# Fitting a helical minibinder to a Bacteroidota toxin

This site on a toxin from Bacteroidota poses a mixed chemical problem. A helix displays aromatic and aliphatic side chains, while nearby loops expose backbone groups and charges. A binder must cover the greasy surface and compensate any polar groups it takes out of water.

Target sequence: MQQIFNFKVEYLLHYTVLFISLHKDILDMDIETVDKFLKEFKDKARAFGIIFRIDRKKNMQALLDLEISAIMREKIIMSLTVEDYYKGPTEDKLNYMGELWEFGKSVDKKEVYIKISKGTGTNSPICVSFHLAERKIEYPFKNKK

Starting binder, 88 residues: MKYSEEQIKNLLALKLIAMNEVMEKFAEDVKEEYGDSEEVKKEIREMQKIMFDLWKEIIIYDMKKVNPNVSEEKLRELFDEVYEEMQQ

Folding the sequences together gives this model.
């Protein structure tokens, strides 16, 4: 008789609740939702342009490190697909810029971290981050070769 | 079919990683409370088997809901394939 685990049902229940929480976070985002966001972001970008946050040294340094122009930066953002999705949306509690979406893109064999928001109403979409990735990015919807 | 087979495998891999992380946390918590004797380790392994069997069914059920055009049999096949690949 396994007397040391008299509360086995309690353990099972507790850790199953933990697992369901983590598992649901993975399921709450699907390809269609990411695709809809990208279409809406790009439509607003074509209509109003993209506002770039320049108050972060990383964002400015990225253009130098990648040896790309501001025009090329915009082209890279407009080329994002569902396969480039990393995570989000996440509410921006500090600046109230709406929901932030995170992507990754390989540029000249360097991985670039991109964080964007479509803004509110008719406001221009915003690129909050565009810089070399500081950690490996996971791509839940990417097809492997 | 909503997702490609490769995208389904990517999602399954992420869910298996989450499963393993929770199972390891369970094991660490039990060892902290009861020590790491062979009797405790045996109980942990038995419990982890129950968790794996149960949580696999949860994963398959939810993947079927978001991928209604993929058979449950195919999802189980992909799950097993990803699991084996992760064991190396």
């Amino acid at each position: 008789m396994q007397q040391i685990f008299n509360f086995k049902v309690e353990y099972l229940l507790h850790y199953t609740v933990l697992f369901i929480s983590l598992h649901k976070d993975i399921l709450d985002m699907d390809i269609e939702t990411v695709d809809k966001f990208l279409k809406e972001f790009k439509d607003k970008a074509r209509a109003f342009g993209i506002i770039f946050r320049i108050d972060r040294k990383k964002n400015m340094q990225a253009l130098l490190d990648l040896e790309i122009s501001a025009i090329m930066r915009e082209k890279i953002i407009m080329s994002l697909t569902v396969e480039d999705y990393y995570k989000g949306p996440t509410e921006d509690k500090l600046n109230y810029m709406g929901e932030l979406w995170e992507f990754g893109k390989s540029v000249d064999k360097k991985e670039v971290y991109i964080k964007i928001s479509k803004g509110t109403g008719t406001n221009s979409p915003i690129c909050v981050s565009f810089h070399l990735a500081e950690r490996k990015i996971e791509y839940p919807f990417k097809n492997k070769k | 079919m909503k997702y490609s087979e490769e995208q389904i495998k990517n999602l399954l891999a992420l869910k298996l990683i989450a499963m393993n992380e929770v199972m390891e946390k369970f094991a660490e918590d039990v060892k902290e409370e009861y020590g790491d004797s062979e009797e405790v380790k045996k109980e942990i392994r038995e419990m982890q088997k129950i968790m794996f069997d149960l949580w696999k069914e949860i994963i398959i059920y939810d993947m079927k809901k978001v991928n209604p055009n993929v058979s449950e049999e195919k999802l189980r096949e992909l799950f097993d394939e990803v699991y084996e690949e992760m064991q190396q």

All structures and outcomes here are computed, so the rankings reflect predictions and not measured affinities. Each design mutates the working design, the best binder so far.

## Design 1: Y3F + N10M + E46D

Binder Y3 and N10 hydrogen-bond to the target backbone at I31 and K142, respectively, and binder E46 grazes target K8. The design ranks lower, so the starting binder stays. No reliable binding mode emerges; losing the N10 amide may contribute.

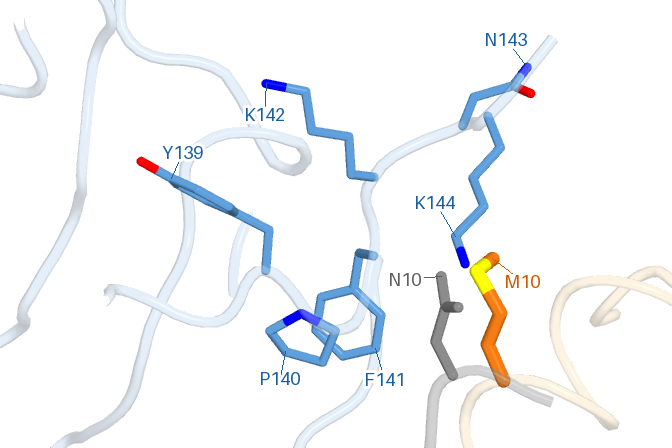
N10M beside target Y139 to K144, with the old side chain gray, the new one orange and target residues blue. The close-ups each come from a single predicted structure, whose polar contacts are dashed; the description keeps to bonds found in a majority of the models.

## Design 2: K15S + Y34R

In the binder's first helix, K15 lies against target H23 and I26, hydrogen-bonding to the histidine, while Y34 skims target I4 and Y11. Predicted affinity rises sharply, and this becomes the working design.

S15 retains a hydrogen bond to target H23, and R34 rests on target F7. Binder I59 and M63 now reach target H23 and L27, although binder E43 loses its salt bridge to target K8. Serine may let the second helix settle closer, but neither mutation is tested alone.

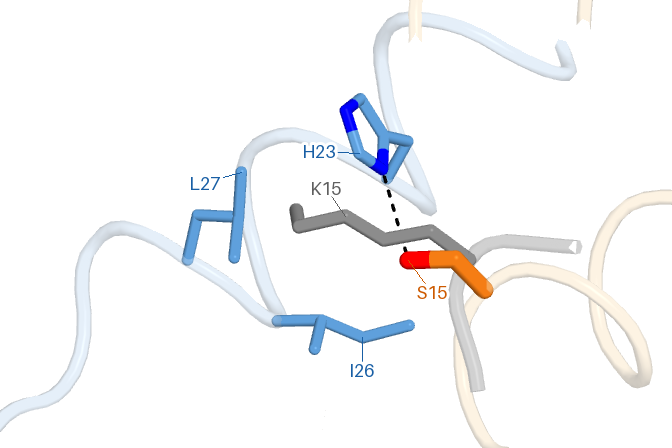
K15S with target H23, I26 and L27.

## Design 3: F26Y + M63L

Binder F26 sits against target Y11 and Y15, and M63 against target L27. Predicted binding is reduced. Y26 keeps both aromatic partners, but L63 hardly reaches its neighbor. The shorter leucine or the cost of burying a hydroxyl could be responsible.

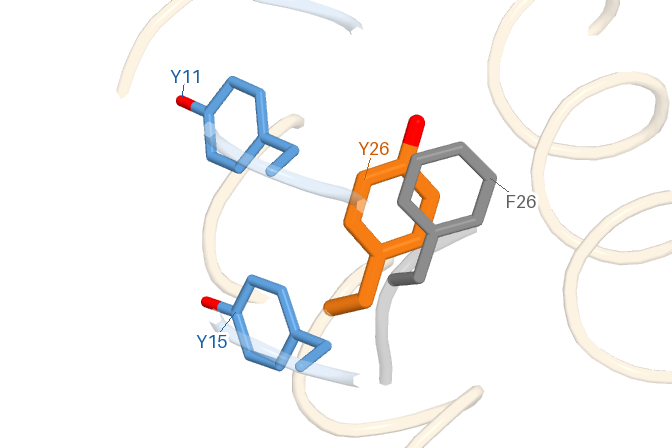
F26Y with target Y11 and Y15.

## Design 4: Q7M + R34K

Binder Q7 hydrogen-bonds to the backbone of target F141, and R34 contacts target F7. Predicted affinity falls. Both replacements still touch those partners, but methionine cannot supply the amide's hydrogen bond, a plausible cost.

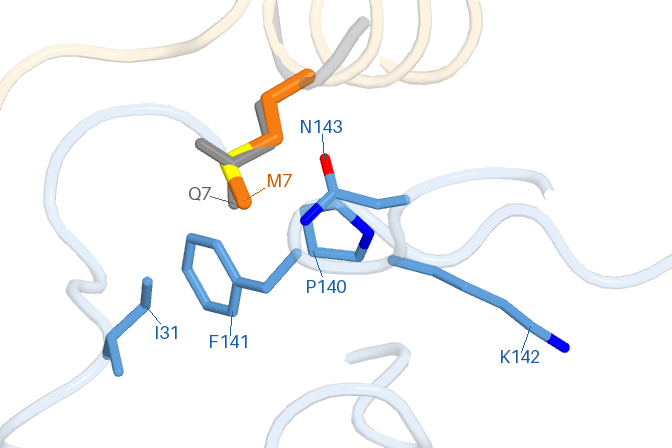
Q7M with target I31 and P140 to N143.

## Design 5: Q7N + F26M + W55F

Binder Q7 bonds to target F141, and F26 touches target Y11 and Y15. Second-helix W55 covers target Y15, T16 and F19, hydrogen-bonding to the threonine. The design ranks far lower.

N7 bonds to the backbone of target P140 and K142. However, M26 loses target Y11, and F55 loses target Y15 and the T16 bond. Thinner coverage of the target helix may outweigh the new loop contacts.

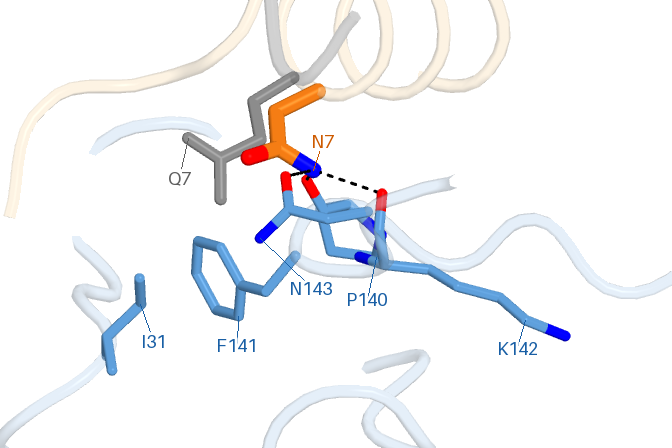
Q7N with target I31 and P140 to N143.

## Design 6: Q7N + N10A + I17D

Binder Q7 bonds to the backbone of target F141, and N10 to that of target Y139 and K142. Binder I17 has no lasting contact. Predicted affinity increases, making this the working design.

N7 hydrogen-bonds to the backbone of target P140 and K142, A10 and D17 only brush the target, and binder E21 gains a salt bridge to target K87. Asparagine beside a small alanine may fit the loop better, though the contributions cannot be separated.

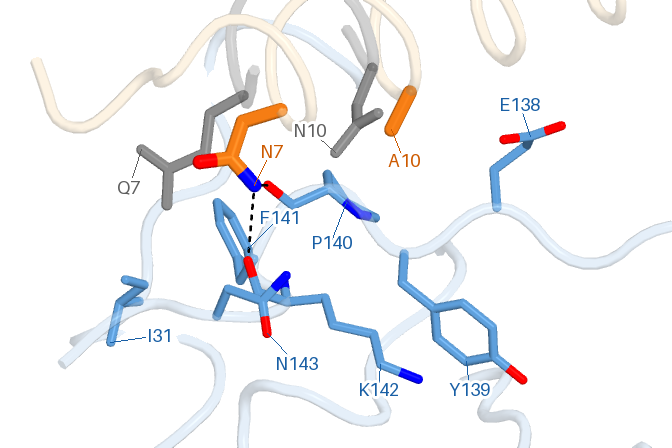
Q7N + N10A with target I31 and E138 to N143.

## Design 7: N7A + F26L + I59E

Binder N7 holds the target's loop backbone, F26 meets target Y11 and Y15, and I59 meets target F19 and H23. These mutations are predicted to weaken binding greatly. The binder cannot be placed reliably, perhaps because it sheds an amide and a ring while bringing charge to a greasy patch.

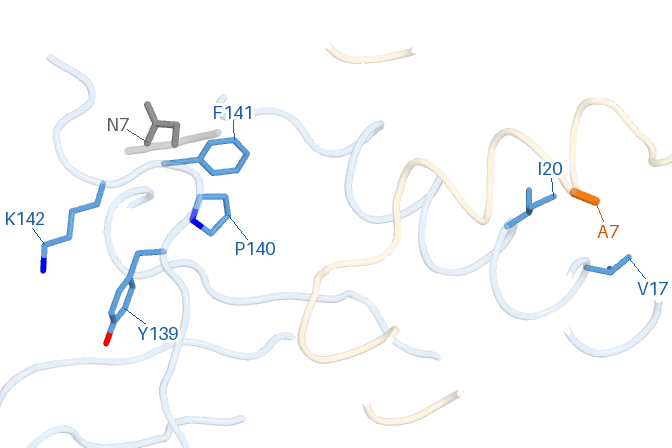
N7A overlaid on the earlier pose, near target Y139 to K142.

## Design 8: A10M + L11F + S15T

Binder A10 skims the target loop, L11 nestles against target L27 and P140, and S15 bonds to target H23. Predicted affinity falls steeply.

T15 keeps its bond, but M10 now covers target P140, F11 shifts to target I26, and binder N7 loses its backbone bonds. Added bulk probably disturbs the fit against the loop.

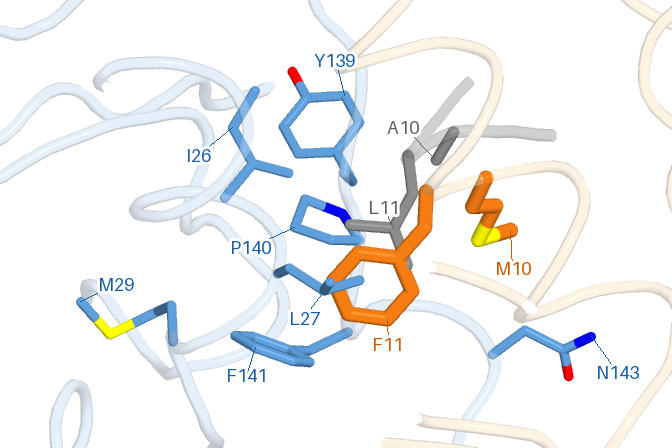
A10M + L11F with target I26, L27 and P140.

## Design 9: D29H + M47W + I59A

Binder D29 hydrogen-bonds to target Y15, M47 touches target K8 and L12, and I59 touches target F19 and H23. Predicted binding is essentially unchanged, and the working design stays.

H29 and W47 preserve those contacts, with H29 adding target Y11, while A59 nearly disengages. Gains and losses may cancel, or these positions may be tolerant.

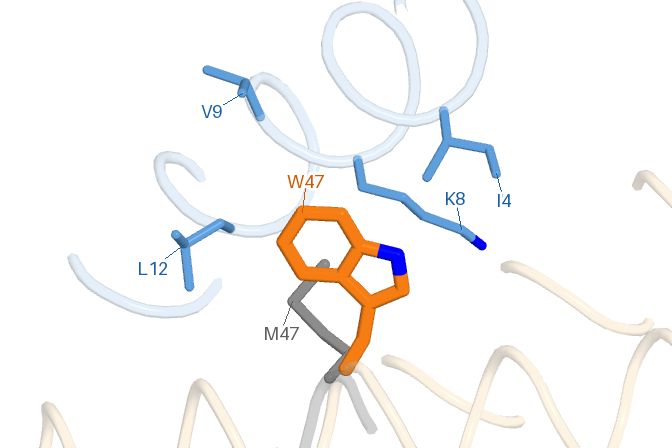
M47W with target I4, K8, V9 and L12.

## Design 10: V22E + D62W

Binder V22 sits among target Y15, L18 and F19. Binder D62 hydrogen-bonds to target H23 and pairs with target K24. The design ranks much lower, with no dependable pose. Burying a carboxylate among hydrophobic residues is probably costly, and tryptophan cannot replace the salt bridge.

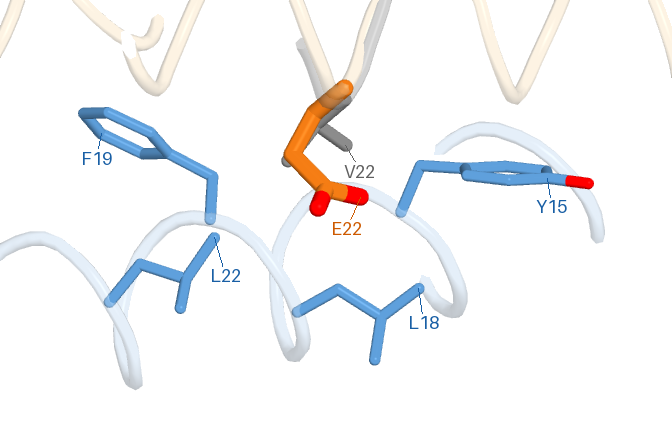
V22E overlaid on the earlier pose, with target Y15, L18, F19 and L22.

## Design 11: N7E + A10R

Binder N7 bonds to the backbone of target P140 and K142, and A10 grazes the same loop. Predicted binding is greatly reduced. R10 reaches the backbone of target K142, but E7 makes little contact and binder L11 loses its packing. Glutamate's inability to donate a hydrogen bond, or arginine's bulk, may unseat this end.

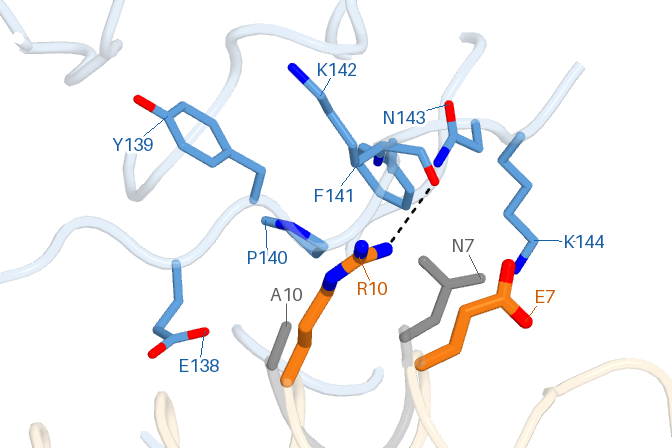
N7E + A10R with target E138 to K144.

## Design 12: W55R + D62E

Binder W55 covers target Y15, T16 and F19, while D62 engages target H23 and K24. Predicted affinity decreases sharply, and the complex is too uncertain to read. Arginine may suit the largely nonpolar patch poorly, and glutamate may overshoot its partners.

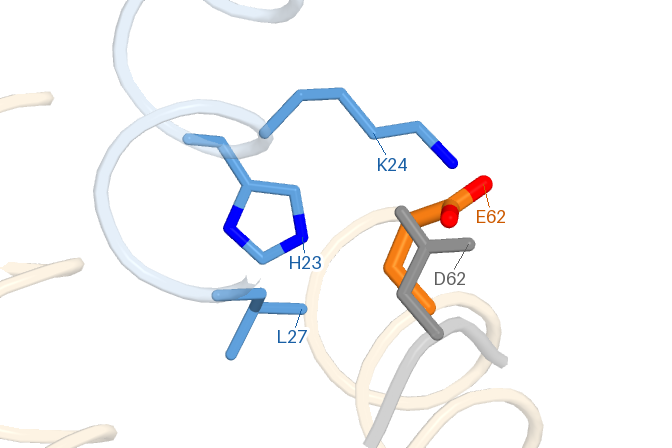
D62E overlaid on the earlier pose, with target H23, K24 and L27.

## Design 13: A10L + I59V

Binder A10 lightly contacts target E138 to P140, and I59 rests on target F19 and H23. This pair ranks far lower. V59 keeps both partners, whereas L10 finds none and binder N7 loses its backbone bonds. As in design 8, bulk at position 10 is a likely cause.

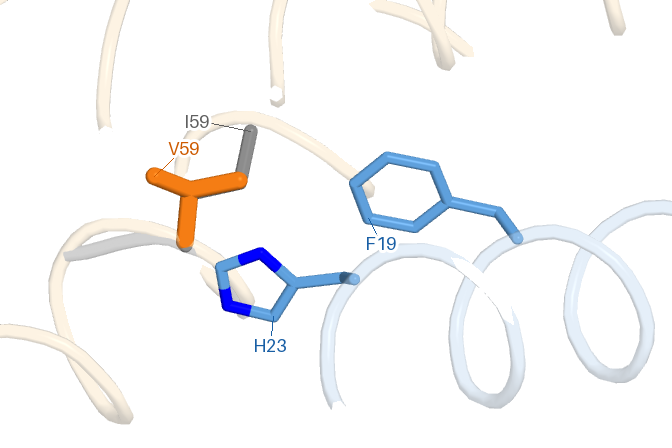
I59V with target F19 and H23, the old binder overlaid on the new pose.

## Design 14: E21Y + D29F + M47F

Binder E21 pairs with target K87, D29 bonds to target Y15, and M47 touches target K8 and L12. Predicted affinity falls heavily, and no trustworthy pose results. Since design 9 tolerates a ring at position 47 and loss of the salt bridge, suspicion falls on the new rings at 21 and 29.

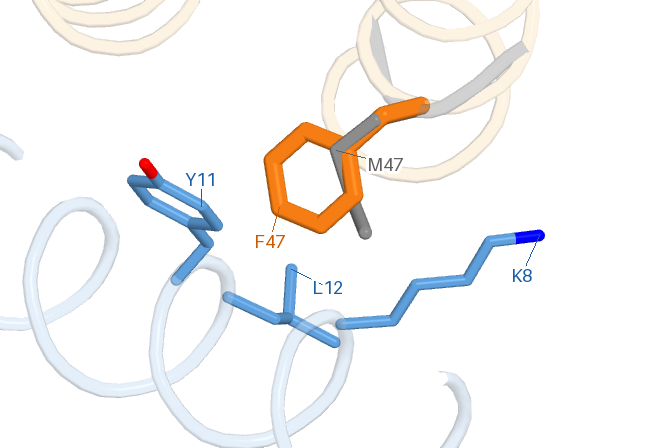
M47F overlaid on the earlier pose, with target K8, Y11 and L12.

## Design 15: A13G + I44V + W55F

Binder A13 touches target E138, binder I44 has no stable partner, and W55 spans target Y15, T16 and F19. The design ranks about level and is not adopted.

G13 loosens its contact, and F55 still covers target T16 and F19 without the hydrogen bond. That bond thus seems dispensable, which points tentatively to F26M as the liability in design 5.

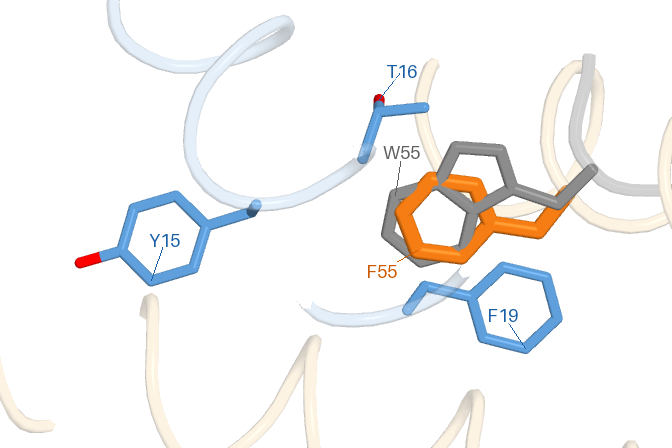
W55F with target Y15, T16 and F19.

## Design 16: L11A + I50V + D62E

Binder L11 contacts target L27 and P140, I50 contacts target L12, and D62 engages target H23 and K24. The combination is predicted to weaken binding substantially.

V50 keeps its partner, A11 loses both of its own, and E62 touches target H23 without either polar bond. Side-chain length probably matters at 11, 62 or both.

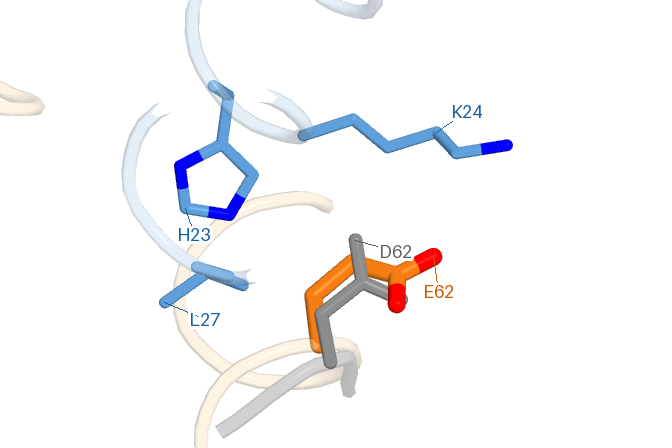
D62E with target H23, K24 and L27.

## Design 17: L14Y + F26S + M47A

Binder L14 is surrounded by target I26, Y86, K87, E138 and P140. Binder F26 covers target Y11 and Y15, and M47 covers target K8 and L12. Predicted binding is severely reduced, leaving the placement uncertain. Tyrosine may crowd its pocket while the smaller residues remove hydrophobic contact.

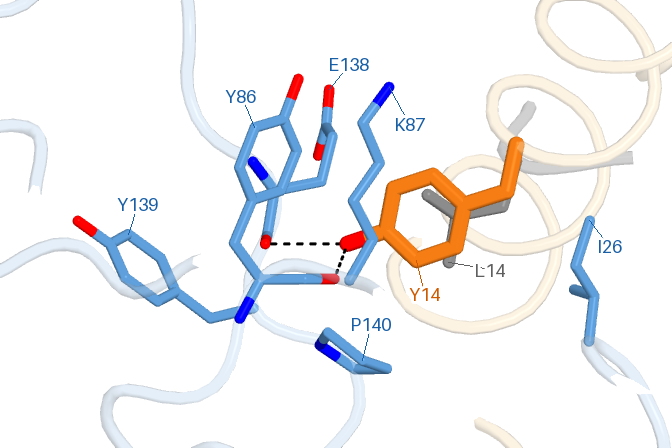
L14Y overlaid on the earlier pose, with target I26, Y86, K87 and E138 to P140.

## Design 18: A10G + D17N

Binder A10 brushes target E138 to P140, and D17 brushes target Y86. The design ranks far lower. G10 only grazes target E138, and N17 has no lasting contact. These small changes do not explain the result, though glycine may destabilize the helix.

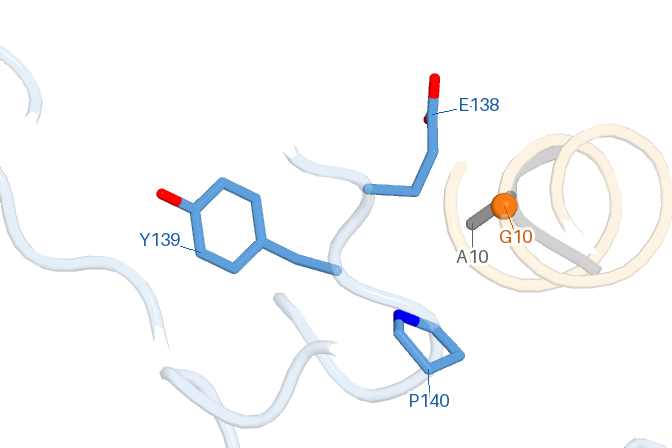
A10G with target E138, Y139 and P140.

## What this target wants

The best binder is design 6, carrying Q7N + N10A + K15S + I17D + Y34R. It ranks far above the start, with a confidently predicted interface.

Final sequence: MKYSEENIKALLALSLDAMNEVMEKFAEDVKEERGDSEEVKKEIREMQKIMFDLWKEIIIYDMKKVNPNVSEEKLRELFDEVYEEMQQ

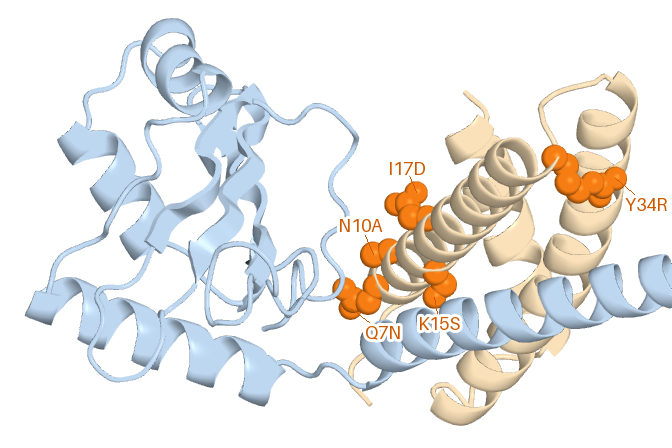
The final complex, with the target pale blue, the binder pale orange and side chains that differ from the start as orange spheres.

Along the target helix, the predictions favor a hydrophobic binder face built from V22, F26 and an aromatic residue at 55, with L11 and L14 bridging toward target P140. They favor short polar side chains alongside it: binder N7 for the loop backbone, S15 for target H23, and D62 for target H23 and K24. Alanine is preferred at binder position 10, while 47 and 59 appear more tolerant of size changes.

The predictions disfavor bulk or glycine at 10, resizing L11, replacing F26, lengthening D62, and charge at 22, 55 or 59. Because every design combines mutations, each of these preferences remains an inference.